# Nanobody substitutions against a bacterial cold-shock domain

The nanobody covered a patch of β-strands and adjoining loops on a bacterial CSD domain-containing protein. This surface combined exposed phenylalanines with lysine, arginine and glutamate side chains.

Target sequence: MNQGTIKRIFRDKGFGFIAADDGREVFFHRSELIGVEMEALSEGDSLTFEVIKGQKGPQAAKIKKT

Starting nanobody: QVQLVETGGGLVQAGGSLRLSCAASGSISSNYYFGWFRQAPGKEREFVATISWSTGRTYYADSVKGRFTISRDNGKNMVYLQMHSLKPEDTAIYYCAADELRLAFLYGVADYWGQGTQVTVSS

Computed backbone of the complex, before any changes:
């Protein structure tokens, strides 16, 4: 289980970037959010997630707000 | 704050060369990436190239590999895009951009953008 905080969010584009606790920056898309809408998220919010390999680098999946 | 100003755009024949310049000013951090994007009429803005300010490591879009070279001059706060073997499909407004996160460039976003410079490639 990975943890991190939202570093940047682009609500109108449906994606953002997580600063993971392990030092990685990880892309996330709204389609992977569980139990929360993109519009309810803000920079600095804490998340848990899994990391999968995407075409452009690490991506978050199964994302929950903590 | 970072301010970016692009120059060097113009009209060039297919097969020709052109060098774009981006003057950076303000609070430039060593951990920034600088990059070039382009936007053709009726298309979304697309990534072209990026360079690490501190290390000089470069990354290119597949469409420009082998033809374009990004470079920087830390002493003059300049970023350059040397373009060779230009094609009509390279016609676009070219934007300089800066961000702490290289991954952001791959998704078409950045904290700082210039105003753009027009490049037109004619046959």
């Amino acid at each position: 289980m990975n943890q991190g905080t939202i570093k940047r969010i682009f609500r109108d584009k449906g994606f953002g970037f997580i600063a993971a606790d392990d030092g990685r920056e990880v892309f996330f898309h709204r389609s992977e959010l569980i139990g929360v809408e993109m519009e309810a998220l803000s920079e600095g919010d804490s998340l848990t997630f899994e990391v999968i390999k995407g075409q452009k680098g690490p991506q978050a999946a199964k994302i929950k707000k903590t | 704050q970072v301010q970016l100003v692009e120059t060097g755009g113009g009209l060039v024949q297919a097969g020709g060369s052109l060098r774009l310049s981006c003057a950076a000013s303000g609070s430039i951090s060593s951990n920034y990436y600088f990059g070039w994007f382009r936007q053709a009429p009726g298309k979304e803005r697309e990534f072209v190239a990026t360079i690490s300010w501190s290390t000089g490591r470069t990354y290119y879009a597949d469409s420009v590999k082998g033809r374009f070279t990004i470079s920087r001059d830390n002493g003059k706060n300049m970023v350059y895009l040397q373009m060779h073997s230009l094609k009509p499909e390279d016609t676009a407004i070219y934007y300089c951009a800066a961000d702490e996160l290289r991954l952001a460039f791959l998704y078409g976003v950045a904290d700082y953008w210039g105003q753009g410079t027009q490049v037109t490639v004619s046959s």

All structures and outcomes here were computed, and no affinity was measured. Numbering runs sequentially along each chain and follows no antibody scheme.

In the starting model, the nanobody's contacts came from CDR3. Its L101, L103, A104, Y107 and V109 gathered around target F17, while D99 and D111 formed salt bridges with target R8, and E100 with target K7. Each variant was built from and compared with the incumbent, the best design up to that point. Substitutions refer to the nanobody and lay in CDR3 unless noted.

## 1. L101A+A104L

L101A+A104L was predicted to diminish binding sharply. Both original residues had rested on target F17, with L101 also reaching target E25, but the variant could not be placed reliably. Lost nonpolar surface at 101 or crowding at 104 could have been responsible.

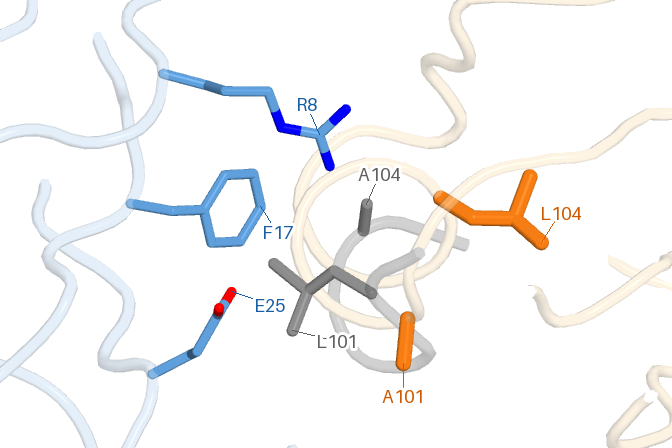
L101A+A104L is laid onto the earlier design's pose near target R8, F17 and E25, with old side chains gray, new ones orange and target residues blue. Only one of the repeated predictions is pictured each time, with dashes for its possible hydrogen bonds; the text follows the consensus of the predictions, so the two can differ.

## 2. A104Y

A104Y produced a large predicted loss. The alanine methyl had sat against target F17, and tyrosine left the binding pose uncertain. There was probably too little room here for a ring.

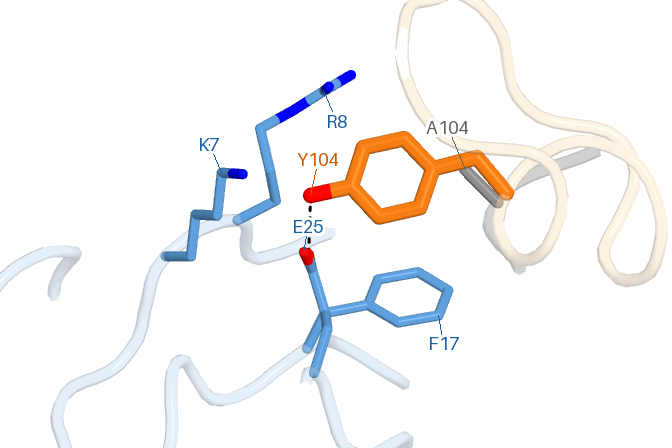
A104Y is shown with target K7, R8, F17 and E25.

## 3. L101W+V109A

With L101W+V109A, the modelled interface deteriorated severely. L101 had touched target F17 and E25, and V109 had spanned target F10, K13, F15 and F17. No dependable pose emerged, so the effects of a bulky indole and a shortened side chain could not be told apart.

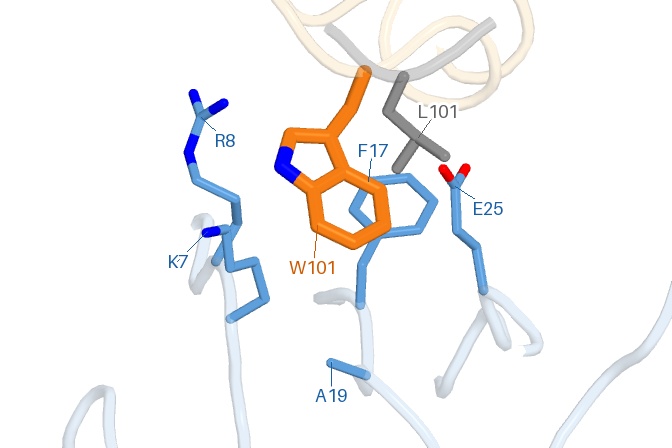
L101W is shown with target K7, R8, F17, A19 and E25.

## 4. F105L+G108N

F105L+G108N was superior by the score and became the incumbent. Neither position touched the target consistently, before or after, so contacts did not explain the gain. A change in loop conformation was possible, but neither substitution could be credited alone.

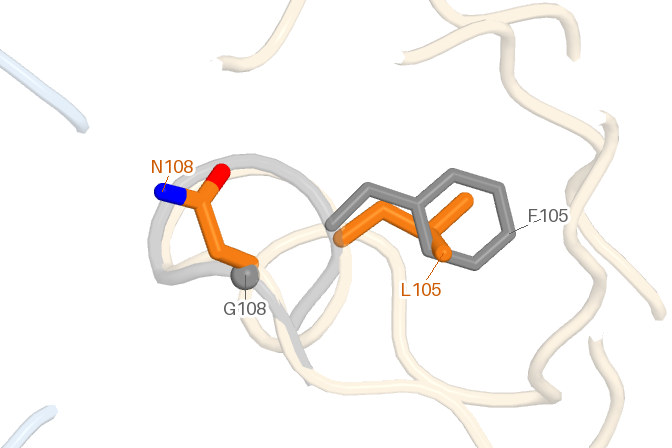
F105L+G108N is shown, with no target residue near enough to draw.

## 5. R102F

R102F left predicted binding essentially unchanged and was not adopted. Arginine had only grazed target E25, whereas phenylalanine hydrogen-bonded to it through the backbone. The positive charge apparently contributed little, despite the nearby acid.

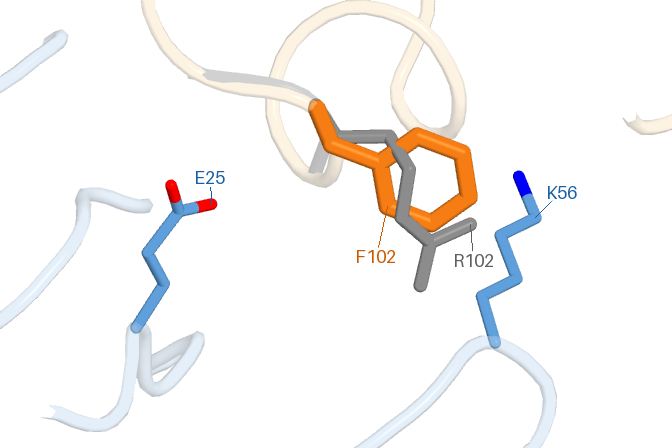
R102F is shown with target E25 and K56.

## 6. L101F

L101F was predicted to impair binding. Leucine had fitted among target K7, F17 and E25, while the phenylalanine variant lacked a reliable pose. Both residues are hydrophobic, which suggested that the rigid ring was the wrong size or shape.

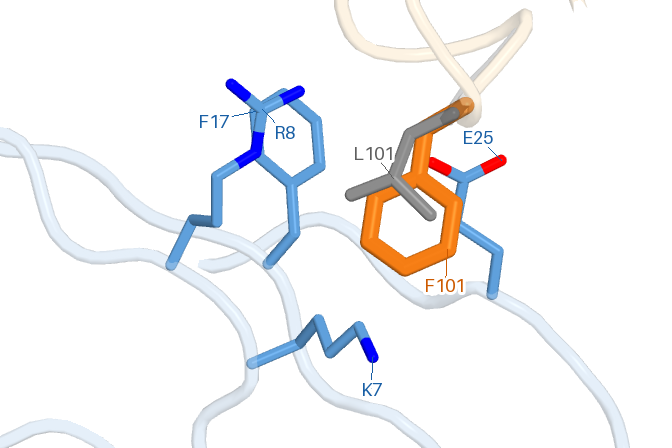
L101F is shown with target K7, R8, F17 and E25.

## 7. L103N

L103N was inferior by the score. Leucine had contacted target F17, E25, V26, F27 and K56, with a backbone hydrogen bond to E25, and asparagine gave no trustworthy pose. A polar amide was probably a poor match for this largely nonpolar site.

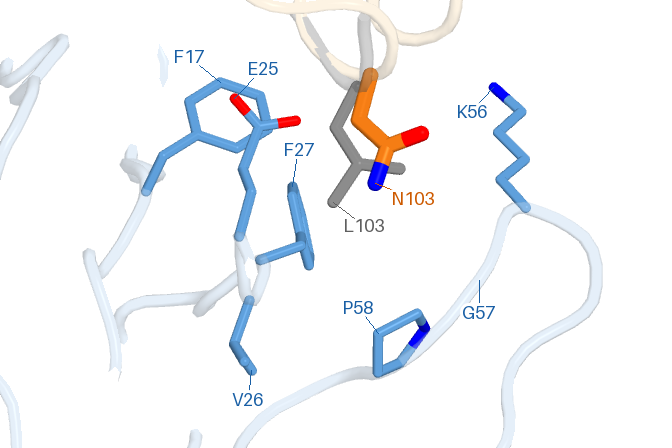
L103N is shown with target F17, E25, V26, F27, K56, G57 and P58.

## 8. A110W

A110W was predicted to diminish binding greatly. Alanine had just brushed target R8, and the tryptophan variant could not be positioned with confidence. The indole may have disrupted the loop between V109 and D111, both of which contacted the target.

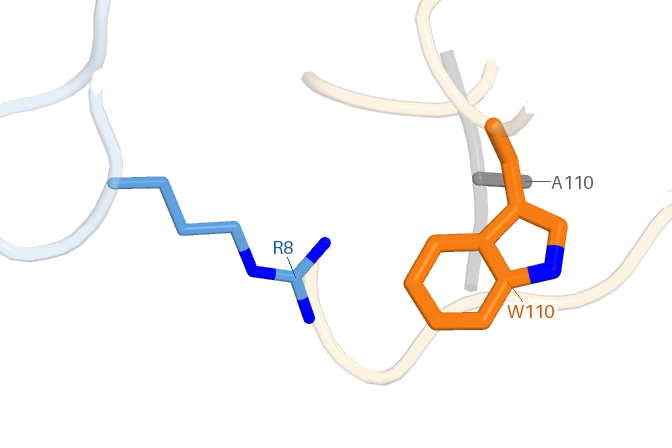
A110W is shown beside target R8.

## 9. D99S

D99S brought a predicted gain and was carried forward. Aspartate's salt bridge with target R8 disappeared and serine made no lasting target contact, but nanobody L101 now packed against R8. With D111 also available to pair with that arginine, the charge at 99 may have been redundant, and its removal may have allowed closer packing.

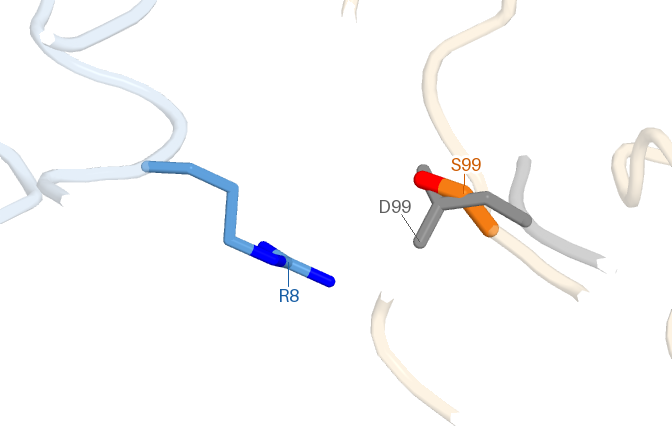
D99S is shown beside target R8.

## 10. L101Y

L101Y caused a large predicted loss. Leucine had by now been nestled among target K7, R8, F17 and E25, and tyrosine left no credible pose. Together with L101F, this suggested that the site accommodated aromatic rings poorly.

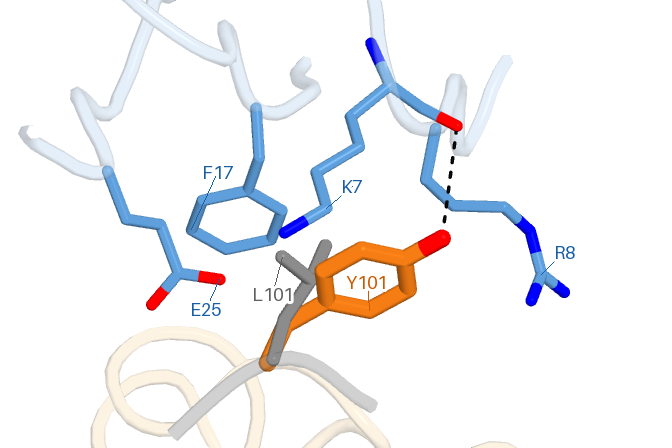
L101Y is shown with target K7, R8, F17 and E25.

## 11. V109T

V109T was far inferior by the score. Threonine preserved valine's contacts with target F10, K13 and F15 but lost the one with F17. The two residues are nearly the same shape, so the likely cost was placing a hydroxyl where a methyl had faced aromatic rings.

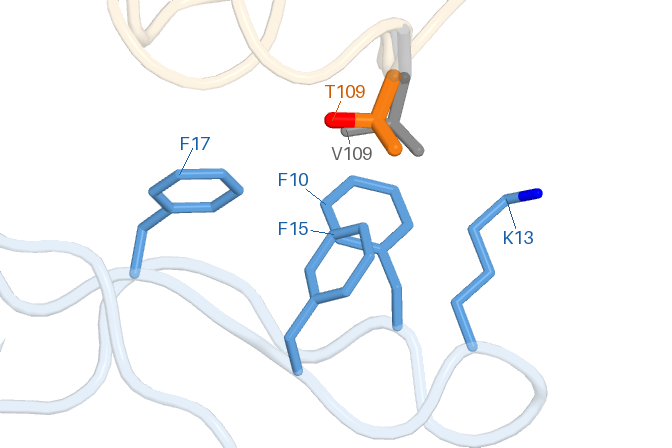
V109T is shown with target F10, K13, F15 and F17.

## 12. R102F

R102F, retested on the incumbent carrying D99S, was predicted to boost binding and was retained. Both arginine and phenylalanine made the backbone hydrogen bond to target E25, leaving the gain unexplained by contacts. Its neutral result in variant 5 suggested that the effect depended on the surrounding sequence.

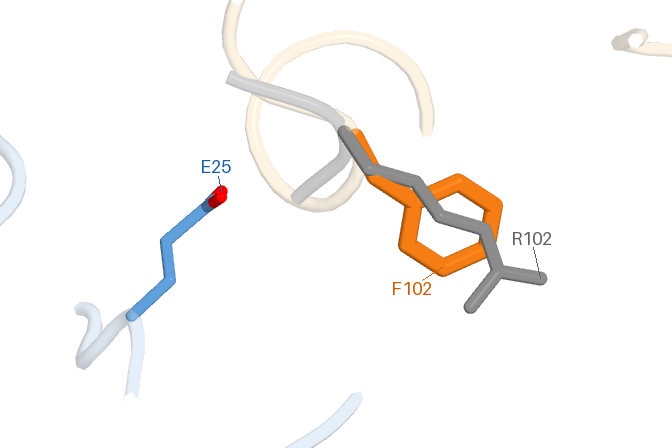
R102F is shown beside target E25.

## 13. L103Y

L103Y made the modelled interface deteriorate markedly. Tyrosine kept the backbone bond to target E25 and the packing on F17, E25 and K56, but gave up F27 and reached G57 and P58 instead. The longer side chain seemed unable to occupy leucine's place against F27, and its new contacts evidently did not compensate.

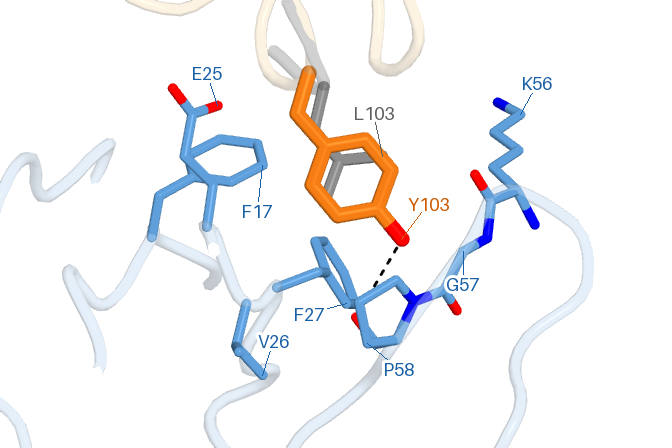
L103Y is shown with target F17, E25, V26, F27, K56, G57 and P58.

## 14. L106F

L106F made no appreciable difference to the score, and the incumbent stood. The backbone hydrogen bond to target K56 survived, but positions 106 and 103 both stopped packing on that lysine. Nanobody E100 gained a salt bridge with target R8, which may have offset those losses.

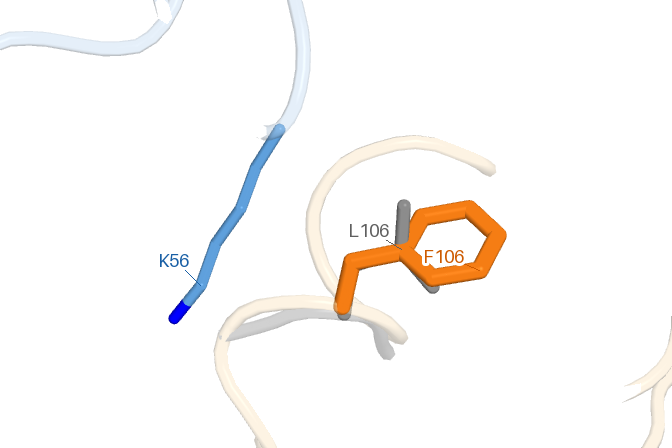
L106F is shown beside target K56.

## 15. F102D

F102D was predicted to impair binding severely. The backbone bond to target E25 persisted, but the neighbouring nanobody L103 lost contact with target F27 and K56. Repulsion between aspartate and E25 plausibly shifted the loop, a penalty that neither arginine nor phenylalanine would have incurred.

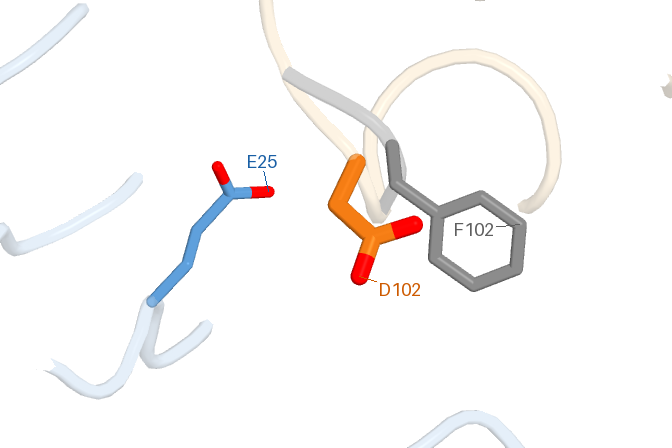
F102D is shown beside target E25.

## 16. L103I+L106Q

L103I+L106Q resulted in a large predicted loss. Isoleucine still touched target F17 and E25, but lost F27, K56 and the backbone bond to E25. Glutamine kept the backbone bond to target K56 without packing on it, and nanobody E100 gained a bridge to target R8. Since similar changes around 106 were tolerated in variant 14, isoleucine's branching near the backbone was the likelier cause, although it was not tested alone.

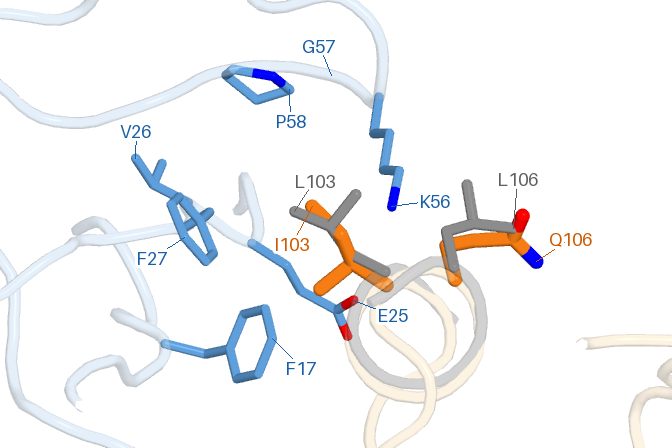
L103I+L106Q is shown with target F17, E25, V26, F27, K56, G57 and P58.

## 17. F34M+L101I

With F34M+L101I, the modelled interface improved, and this variant became the incumbent. Position 34, in CDR1, had no persistent target contact with either residue. Isoleucine met the same target residues as leucine (K7, R8, F17 and E25), while nanobody E100 gained a salt bridge with R8. A subtle repositioning of CDR3 was plausible, but could not be assigned to either substitution.

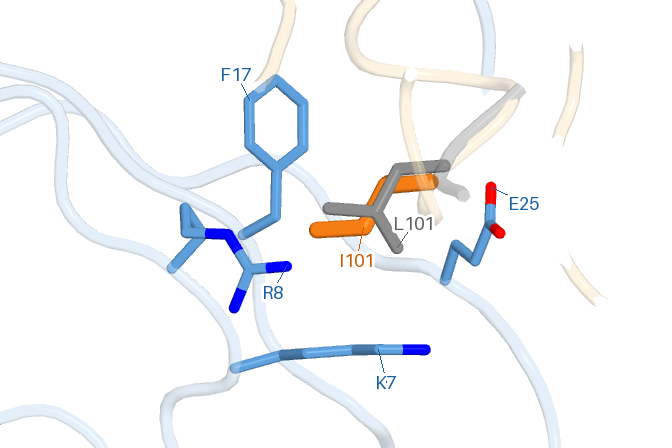
L101I is shown with target K7, R8, F17 and E25.

## 18. I101L+F102R

I101L+F102R, which restored both starting residues, was predicted to diminish binding substantially. Position 101 kept its packing partners, position 102 kept its backbone bond to target E25, and nanobody E100 gained a bridge to target K7. These contacts did not account for the loss, which supported keeping I101 and F102 as a pair without separating their contributions.

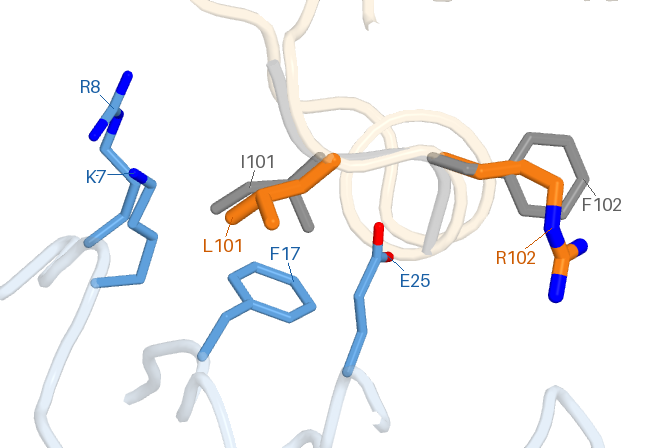
I101L+F102R is shown with target K7, R8, F17 and E25.

## Final design and target preferences

The best design was variant 17, carrying F34M+D99S+L101I+R102F+F105L+G108N. It was far superior to the starting nanobody by the score, and its interface was modelled with confidence.

Final nanobody: QVQLVETGGGLVQAGGSLRLSCAASGSISSNYYMGWFRQAPGKEREFVATISWSTGRTYYADSVKGRFTISRDNGKNMVYLQMHSLKPEDTAIYYCAASEIFLALLYNVADYWGQGTQVTVSS

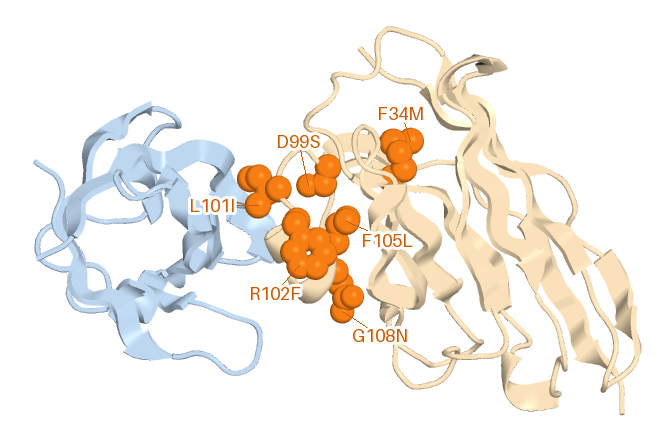
The final complex is shown with the target pale blue, the nanobody pale orange and side chains that differ from the start as orange spheres.

The predictions favored closely fitting nonpolar side chains over the target's phenylalanines. On the nanobody, these were isoleucine or leucine at 101 and alanine at 104 against target F17, leucine at 103 reaching target F27, and valine at 109 across target F10, F15 and F17. Nanobody Y107, which was never varied, covered target F15, F17, F27 and K56.

Around this core, the favored design made backbone hydrogen bonds from 102 and 103 to target E25, and from 106 to target K56. Phenylalanine was preferred at 102, and leucine and phenylalanine were comparable at 106. Nanobody E100 and D111 paired with target R8, while serine was preferred to another acid at 99.

The predictions disfavored aromatic rings at 101, 103, 104 and 110, polar replacements at 103 and 109, and a negative charge at 102 beside target E25.